A phenylalanine sits at the heart of this site, touched by more of the binder than any other target residue, with two arginines close by. The greasy ring and the positive charges make different demands on a partner. The target is a Rieske domain-containing protein from Bradymonadales, and Rieske domains typically hold an iron-sulfur cluster. All structures and binding outcomes described here were computed; none was measured in a laboratory.

Target sequence: MAGPVVDAVRFVDVAGVDEVVEGEGKIVFVGARRLALFRDGEDVHCIENRCPHAGGFLGLGRVEGCQVRCPRHDWAFDFTTGDCLSDPRYDVRRYPVRVEGGRVLVGVAE

Starting binder, a 74-residue minibinder: GYLSKEELRKMSAEELRRYVRELQEEARNLSSRARRYAEHAESYAEPVYETKNPELKEEAIEFLEIVIEEIANQ

Predicted starting complex, target first:
């Protein structure tokens, strides 16, 4: 049975935009979800914080350009696309982001 | 010295909160990387104080191990 197209996305205020520093990840929380924010100029991107390879913490990773390297095994992820540059089977989930009134809002399914 | 994963598992929520604060204070005089790691440690431990979910506690302890390692390597 196909469900209705009522996959409601709730946007949650998680940080001030100026708390997301170019070149550093910022770990934020929506309930039990641990997510990582990354800045790319005026844009902010959000991915799952736990590396899908071995569970490292991507928000602690080293940022170079649009890539973050997981601190556990140095696997590289493009946080603007979710692509795993080290192995395409391990792409990381992205979450929608809005920047409104100086605040970063992250979209999560209800 | 610093506590092991096993010692962290034995801590009450209040003991863990105090330990995280001690790590944050120690990190204030260390590298920006160590300070950033310690700053996030409180956020990771906070759900442990508010829930009894053992998976959240284990993840927080895994995070704390990384923080402790960073601080210890200064």
């Amino acid at each position: 049975m196909a469900g209705p197209v009522v996959d409601a996305v709730r946007f949650v205020d998680v940080a001030g935009v100026d708390e997301v520093v170019e070149g550093e990840g910022k770990i934020v929380f929506v309930g039990a979800r641990r997510l990582a924010l990354f800045r790319d100029g005026e844009d902010v991107h959000c991915i799952e914080n736990r590396c899908p390879h071995a569970g490292g913490f991507l928000g602690l990773g080293r940022v170079e350009g649009c890539q973050v390297r997981c601190p556990r095994h140095d696997w590289a992820f493009d946080f603007t696309t979710g692509d795993c540059l080290s192995d395409p089977r391990y792409d990381v989930r992205r979450y929608p982001v809005r920047v409104e009134g100086g605040r970063v809002l992250v979209g999560v399914a209800e | 010295g610093y506590l092991s994963k096993e010692e962290l598992r034995k801590m009450s929520a209040e003991e863990l909160r105090r330990y995280v604060r001690e790590l944050q204070e120690e990190a204030r005089n260390l590298s920006s990387r160590a300070r950033r790691y310690a700053e996030h440690a409180e956020s990771y431990a906070e759900p442990v104080y508010e829930t009894k979910n053992p998976e959240l506690k284990e993840e927080a302890i895994e995070f704390l191990e990384i923080v402790i390692e960073e601080i210890a390597n200064q």

The phenylalanine is the target's Phe57, in a loop. The arginines are Arg34, on a strand, and Arg50, in a loop. The binder meets them with helices 3 and 4. From helix 4, Phe63 and Ile66 covered Phe57 and the target's Leu60, while Glu59 and Glu62 supplied negative charge to the arginines. From helix 3, Tyr44 reached Phe57, Arg34 and the strand residues Ile27 and Phe29, and hydrogen-bonded to Asn49. Further along that helix, Arg36, Tyr37 and His40 covered the edge formed by Glu24, Gly25, Ile27, Gly59 and Leu60.

## Candidate 1: Arg36, Leu56 and Phe63

The first candidate combined p.Arg36Met, p.Leu56Val and p.Phe63Tyr, and the result was a large predicted loss. In the starting design, binder Arg36 lay against target Glu24 and hydrogen-bonded to the backbone of Gly25 and Gly59. Phe63 covered Ile27, Phe57 and Leu60, while Leu56 only grazed Arg34. The mutated interface could not be placed reliably. Methionine has no charge to offer Glu24, which may have contributed, but the three mutations cannot be separated. The starting design remained the running best.

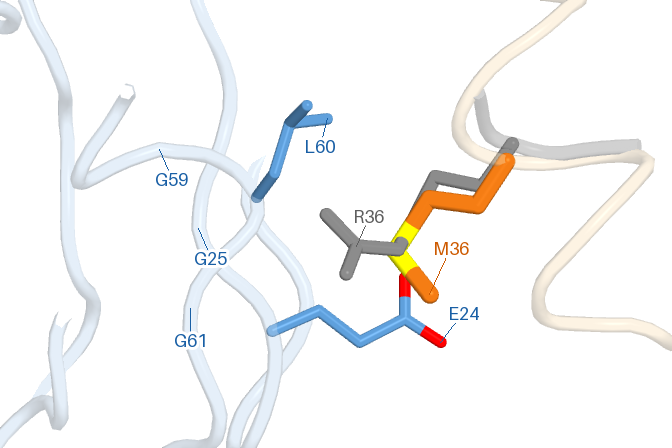
Binder p.Arg36Met laid onto the earlier pose, with the old side chain gray, the new one orange, and target residues Glu24, Gly25, Gly59, Leu60 and Gly61 blue. Only one of the repeated predictions is pictured each time, with dashes for its possible hydrogen bonds; only those that persist from model to model count as bonds in the text.

## Candidate 2: Leu56 and Glu59

With p.Leu56Val and p.Glu59Asp together, the modelled interaction got plainly weaker. Glu59 had formed salt bridges with target Arg34 and Arg50 and also touched Phe57; Leu56 had made only slight contact with Arg34. Aspartate keeps the negative charge on a shorter side chain, so its reach may have been a problem in this setting. The model gave no dependable contacts to test that idea, and the running best was unchanged.

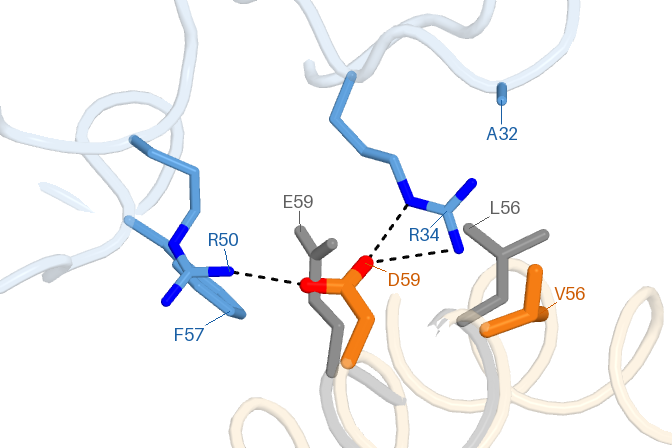
Binder p.Glu59Asp and p.Leu56Val near target residues Ala32, Arg34, Arg50 and Phe57.

## Candidate 3: Arg33 and Glu59

This candidate carried p.Arg33Ala and p.Glu59Tyr, and its predicted loss was large. Arg33, on helix 3, had made only marginal contact with target Leu60. Glu59 had much more at stake: its salt bridges to Arg34 and Arg50. Tyrosine brings an aromatic ring but no negative charge, a likely handicap between two arginines. The new side chains had no trustworthy placement, and the starting design stayed in front.

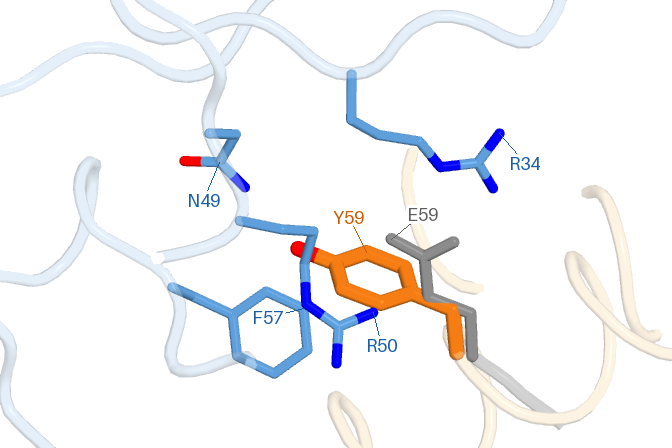
Binder p.Glu59Tyr laid onto the earlier pose, near target residues Arg34, Asn49, Arg50 and Phe57.

## Candidate 4: Leu56 and Glu62

Next came p.Leu56Ile and p.Glu62Ile, and again the predicted loss was large. Before the change, binder Glu62 paired with target Arg50 and rested against Phe57. Isoleucine could suit the phenylalanine but cannot answer the arginine's charge, which plausibly hurt. Leu56 had little contact to lose. No reliable interface emerged for the pair, so neither mutation was carried forward.

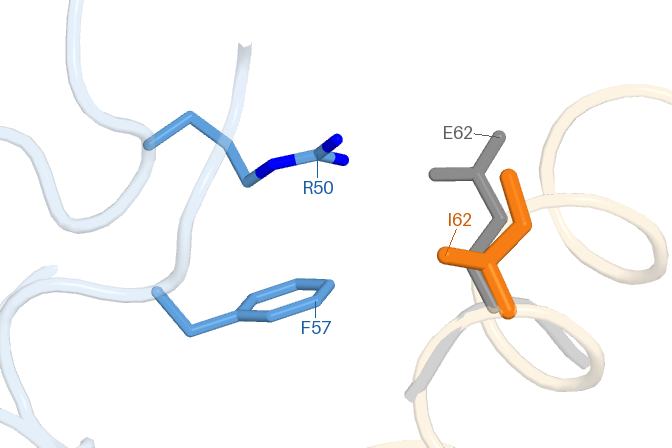
Binder p.Glu62Ile laid onto the earlier pose, near target residues Arg50 and Phe57.

## Candidate 5: His40 and Glu59

Pairing p.His40Ala with p.Glu59Asp brought a large predicted loss. His40, on helix 3, had covered target Ile27, and alanine leaves much less side chain to do so. At the other position, aspartate retained the charge that Glu59 had directed at Arg34 and Arg50. The lost bulk at 40 may have mattered, but the binding pose was too uncertain to divide the blame. The running best still had His40 and Glu59.

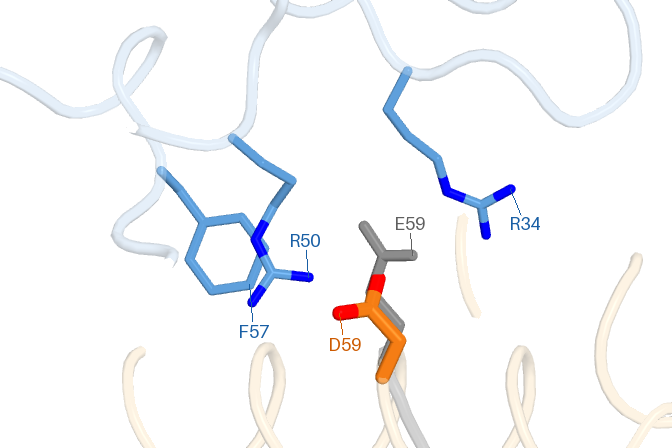
Binder p.Glu59Asp laid onto the earlier pose, near target residues Arg34, Arg50 and Phe57.

## Candidate 6: Tyr37, Phe63 and Ile66

Three mutations, p.Tyr37Ser, p.Phe63Asp and p.Ile66Phe, produced a large predicted loss. Tyr37 had lain against target Leu60 and hydrogen-bonded to its backbone. Phe63 and Ile66 had both covered Phe57 and Leu60, with Phe63 also reaching Ile27. Putting a charged aspartate where Phe63 had met this greasy surface is the likeliest liability, though the model held no firm pose and the other two changes may have contributed. The starting design was kept.

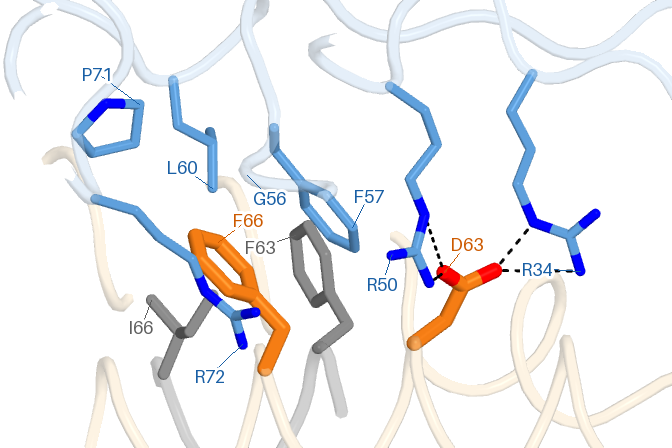
Binder p.Ile66Phe and p.Phe63Asp near target residues Arg34, Arg50, Gly56, Phe57, Leu60, Pro71 and Arg72.

## Candidate 7: Pro47 and Glu59

Here p.Pro47Ala joined p.Glu59Asp, and the result was a large predicted gain. Pro47, on helix 3, had no steady target contact; Ala47 touched Phe29. Asp59 kept both salt bridges, to Arg34 and Arg50, but no longer rested on Phe57. Nearby, Thr51 now met Gly31, Asn53 met Ala32, and Leu56 met Phe29. There were costs: Tyr37 lost its hydrogen bond to the Leu60 backbone, and Tyr44 lost Ile27. Proline fits poorly within helices, so its removal may have helped helix 3 settle, but the two mutations were not separated. Both were carried forward in the new running best.

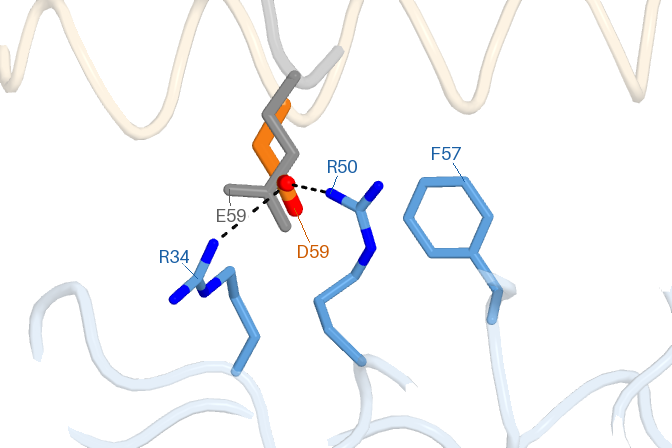
Binder p.Glu59Asp near target residues Arg34, Arg50 and Phe57.

## Candidate 8: Thr51 and Glu62

Adding p.Thr51Ser and p.Glu62Asp to the new running best gave a plain predicted loss. Thr51 had covered target Gly31, and the smaller serine only skimmed it. Asp62 still touched Phe57 but lost the salt bridge that Glu62 had made with Arg50. The shorter acid probably reached the arginine less well, although the weaker contact at 51 may also have counted. The running best kept Thr51 and Glu62.

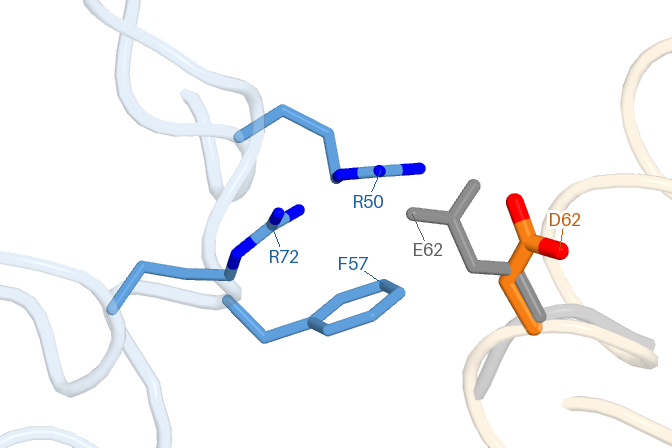
Binder p.Glu62Asp near target residues Arg50, Phe57 and Arg72.

## Candidate 9: Tyr44, Asp59 and Phe63

The trio p.Tyr44Leu, p.Asp59Ile and p.Phe63Trp led to a large predicted loss. Tyr44 had been covering target Phe29, Arg34 and Phe57; Asp59 had bridged Arg34 and Arg50; Phe63 had lain over Ile27, Phe57 and Leu60. Isoleucine stripped away the charge facing both arginines, a probable weakness, while the other two changes altered size and shape nearby. None of the replacements could be positioned with confidence, and all three were dropped.

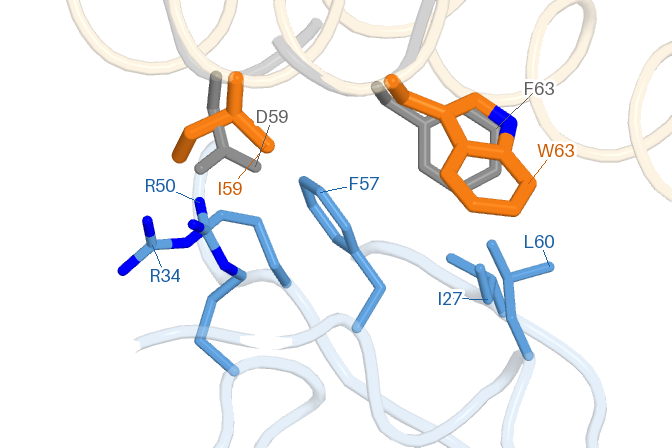
Binder p.Asp59Ile and p.Phe63Trp laid onto the earlier pose, near target residues Ile27, Arg34, Arg50, Phe57 and Leu60.

## Candidate 10: Arg36 and Leu56

Both p.Arg36Gln and p.Leu56Lys entered together, and the predicted loss was large. In the running best, Arg36 made only light contact with Glu24, Gly25, Gly59 and Leu60. Leu56 was now more engaged than at the start, covering Phe29, Ala32 and Arg34. Lysine places a positive charge near target Arg34, so repulsion is a reasonable suspicion. The model did not resolve the new contacts, and the running best stood.

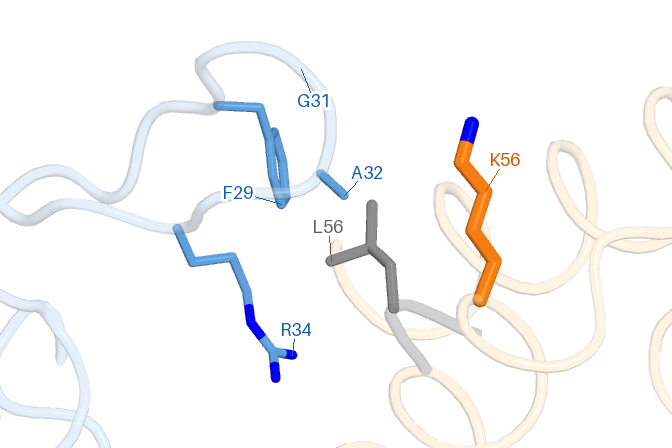
Binder p.Leu56Lys near target residues Phe29, Gly31, Ala32 and Arg34.

## Candidate 11: Ser43, Leu56 and Asp59

For p.Ser43Leu, p.Leu56Tyr and p.Asp59Tyr in combination, the outcome was another large predicted loss. Ser43 had only brushed target Ile27 and Phe29, whereas Leu56 covered Phe29, Ala32 and Arg34. Asp59 had the charged role, bridging Arg34 and Arg50, and tyrosine could not supply that charge. Added bulk at all three positions may also have been hard to accommodate. No convincing pose was available to decide between these possibilities, and the running best was unaltered.

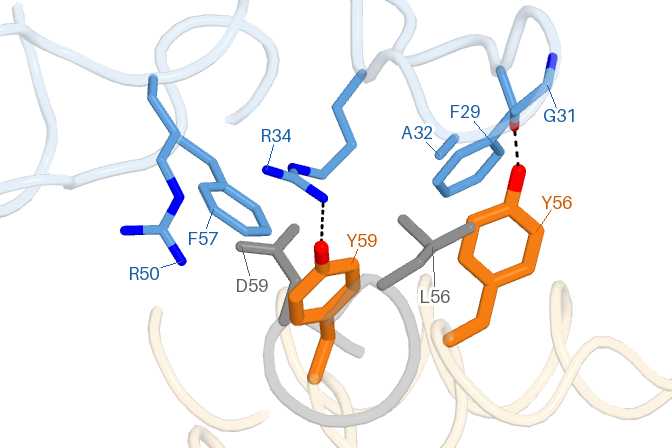
Binder p.Leu56Tyr and p.Asp59Tyr near target residues Phe29, Gly31, Ala32, Arg34, Arg50 and Phe57.

## Candidate 12: Tyr44, Asn53 and Asp59

A large predicted loss followed from p.Tyr44Gln, p.Asn53Tyr and p.Asp59Val. Glutamine replaced the aromatic ring that had covered Phe29, Arg34 and Phe57. In the binder's loop, Asn53 had rested on Ala32. Valine, like the other uncharged residues tried at 59, could not pair with Arg34 or Arg50, a likely part of the loss. The predicted interface was too unsettled to say more, and nothing was carried forward.

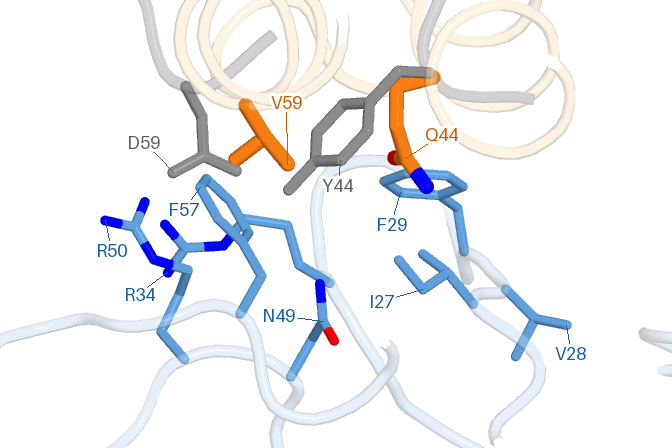
Binder p.Asp59Val and p.Tyr44Gln laid onto the earlier pose, near target residues Ile27, Val28, Phe29, Arg34, Asn49, Arg50 and Phe57.

## Candidate 13: Leu56, Phe63 and Glu69

The set p.Leu56Val, p.Phe63Met and p.Glu69Lys gave a plain predicted gain. Val56 kept Ala32 but gave up Phe29 and Arg34, while Met63 kept Phe57 and Leu60 but gave up Ile27. Position 69 had no steady target contact before or after. Elsewhere, Tyr44 regained Ile27 and its hydrogen bond to Asn49, and Glu55 formed a salt bridge with Arg34. Those new contacts may have outweighed the ones surrendered, but no single mutation can claim the gain. All three joined the running best.

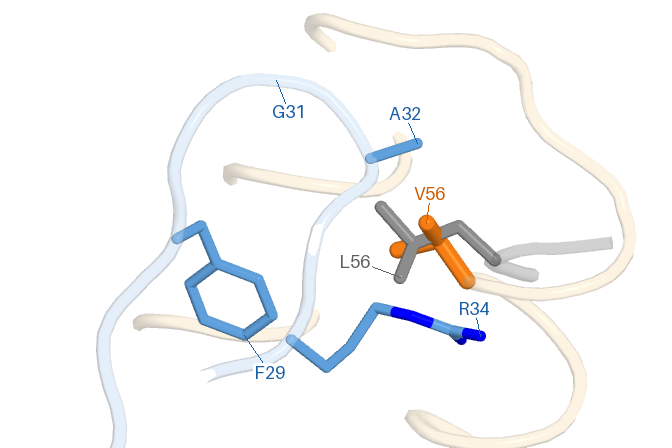
Binder p.Leu56Val near target residues Phe29, Gly31, Ala32 and Arg34.

## Candidate 14: Glu55 and Ile66

On that updated design, p.Glu55Arg and p.Ile66Lys caused a large predicted loss. Glu55 had just gained its salt bridge with target Arg34; arginine reversed the charge and would be expected to repel it. Ile66 had covered Phe57 and Leu60, a greasy patch that offers little to lysine's charge. With no dependable pose, the relative harm of the two remained unknown. The running best retained Glu55 and Ile66.

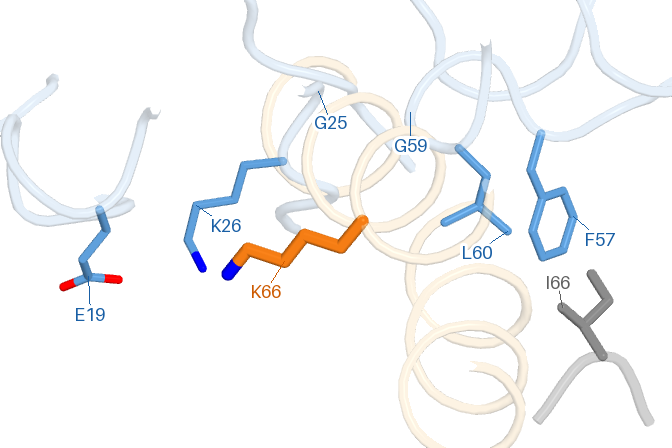
Binder p.Ile66Lys laid onto the earlier pose, near target residues Glu19, Gly25, Lys26, Phe57, Gly59 and Leu60.

## Candidate 15: His40 and Ala72

With p.His40Tyr and p.Ala72Glu, the modelled interaction got plainly stronger. His40 had covered Lys26, Ile27 and Leu60. Tyr40 released Lys26, stayed on Ile27 and Leu60, and added a hydrogen bond to the Ile27 backbone. A tyrosine can combine aromatic surface with a polar group, which fits this edge well. Residue 72 lacked steady target contact in either form, so the visible interface change lay at 40, though the mutations were not tested apart. Both became part of the running best.

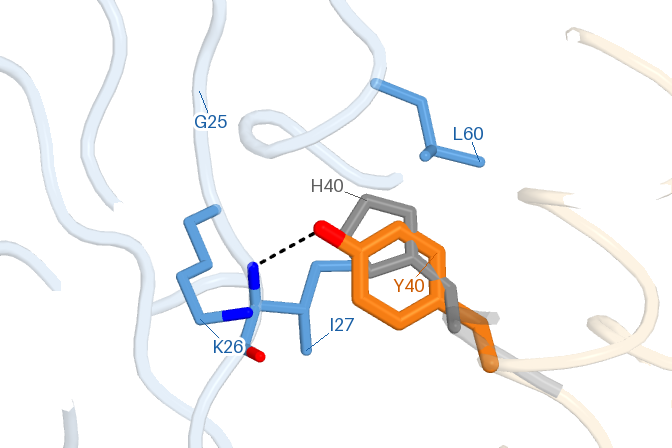
Binder p.His40Tyr near target residues Gly25, Lys26, Ile27 and Leu60.

## Candidate 16: Tyr37, Ala47 and Asn53

Combining p.Tyr37Phe, p.Ala47Asp and p.Asn53Ser resulted in a large predicted loss, despite some contacts that looked favorable. Phe37 still covered Leu60, and Asp47 stayed on Phe29 while gaining a salt bridge with Arg34. But Ser53 lost Ala32, Thr51 lost Gly31 and Ala32, and Tyr44 lost its hydrogen bond to Asn49 while moving onto Arg34. Binder Lys5 also came near target Arg72, an unhelpful pairing of like charges. The new salt bridge evidently did not compensate, but the contacts do not fully explain so large a drop. The running best was retained.

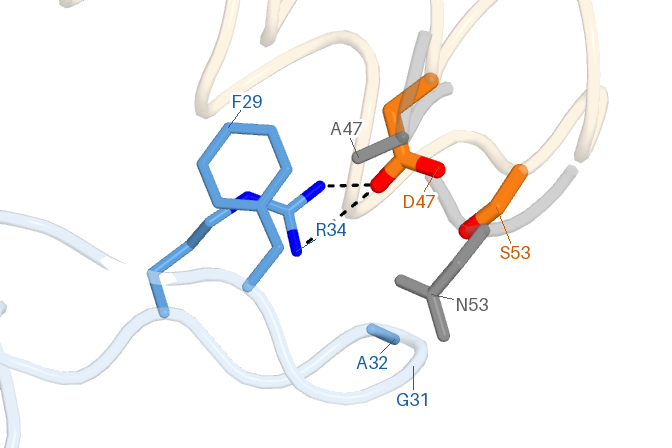
Binder p.Ala47Asp and p.Asn53Ser near target residues Phe29, Gly31, Ala32 and Arg34.

## Candidate 17: Tyr40 and Tyr44

Replacing two helix 3 tyrosines through p.Tyr40Arg and p.Tyr44Asn gave a large predicted loss. Tyr40 had covered Ile27 and Leu60 and hydrogen-bonded to the Ile27 backbone. Tyr44 had covered Ile27, Phe29 and Phe57 and hydrogen-bonded to Asn49. Both replacements are polar but lack an aromatic ring, probably a poor trade on this largely greasy surface. Their poses were not reliable, and both tyrosines stayed in the running best.

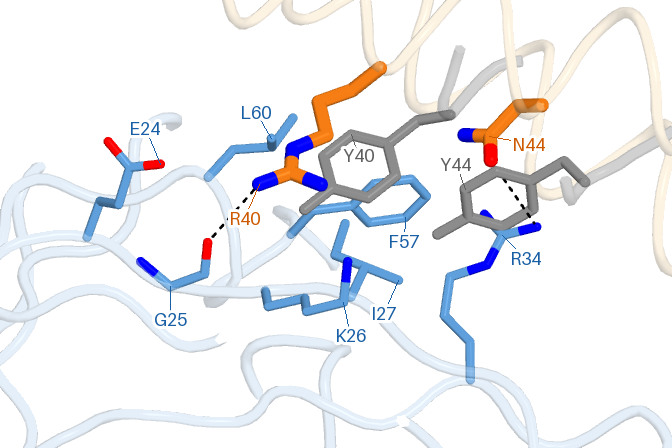
Binder p.Tyr40Arg and p.Tyr44Asn near target residues Glu24, Gly25, Lys26, Ile27, Arg34, Phe57 and Leu60.

## Candidate 18: Ser43 and Glu55

The combination of p.Ser43Ile and p.Glu55Tyr brought a large predicted loss. Ile43 made fuller contact with target Phe29 than Ser43 had. Tyr55, however, only grazed Arg34 where Glu55 had formed a salt bridge, and Glu62 lost its salt bridge with Arg50. Loss of charge pairing probably outweighed the added greasy contact. The running best was left as it was.

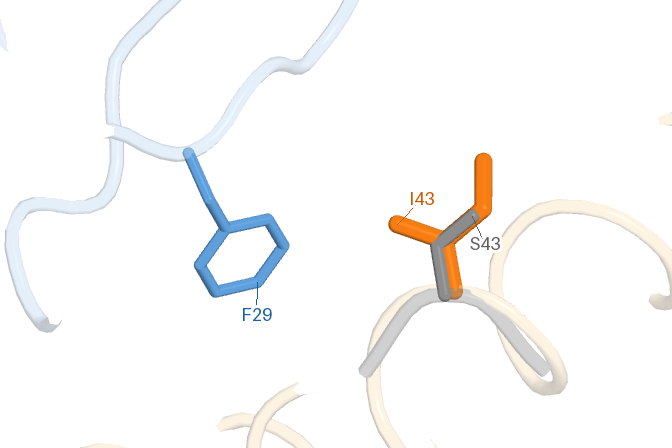
Binder p.Ser43Ile near target residue Phe29.

## What this target wants from a binder

The overall best was the design reached with candidate 15, a large predicted gain over the start. It combines p.His40Tyr, p.Pro47Ala, p.Leu56Val, p.Glu59Asp, p.Phe63Met, p.Glu69Lys and p.Ala72Glu.

Final binder sequence: GYLSKEELRKMSAEELRRYVRELQEEARNLSSRARRYAEYAESYAEAVYETKNPEVKEDAIEMLEIVIKEIENQ

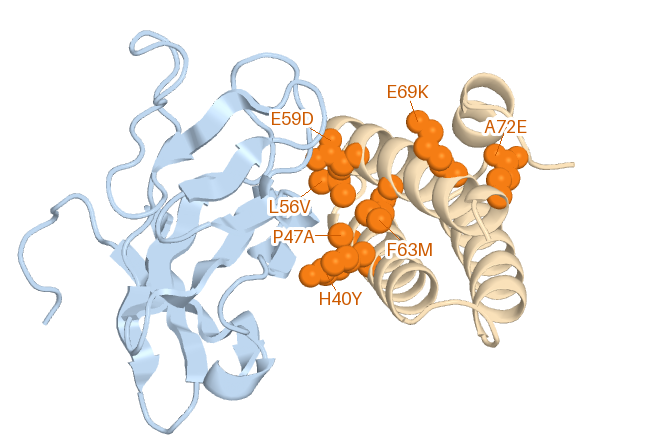
The whole final complex, with the target pale blue, the binder pale orange, and the side chains that differ from the start shown as orange spheres.

The predictions favor negative charge facing target Arg34 and Arg50. Binder positions 55, 59 and 62 carry it, and every uncharged or positive replacement there accompanied a loss. Length matters less simply: aspartate at 59 appeared in both losing and gaining combinations, while at 62 it lost the bridge to Arg50.

Around Phe57 and Leu60, greasy side chains at 63 and 66 look best. Methionine at 63 belonged to a gaining set; aspartate there and lysine at 66 did not. Greasiness alone is no guarantee, since tryptophan at 63 and phenylalanine at 66 also sat in losing sets.

On helix 3, tyrosines at 40 and 44 suit Ile27 and its neighbors, joining aromatic surface to hydrogen bonding. Arg36 suits Glu24 and the Gly25 backbone, and Tyr37 covers Leu60. Near Gly31 and Ala32, the modest side chains Thr51, Asn53 and Val56 fit the favored design, as does Ala47 against Phe29.

The main things to avoid are positive charge beside Arg34, loss of acids near either arginine, and the assumption that one new contact repays several lost ones. Because mutations always came in combinations, these remain predicted preferences, not isolated effects.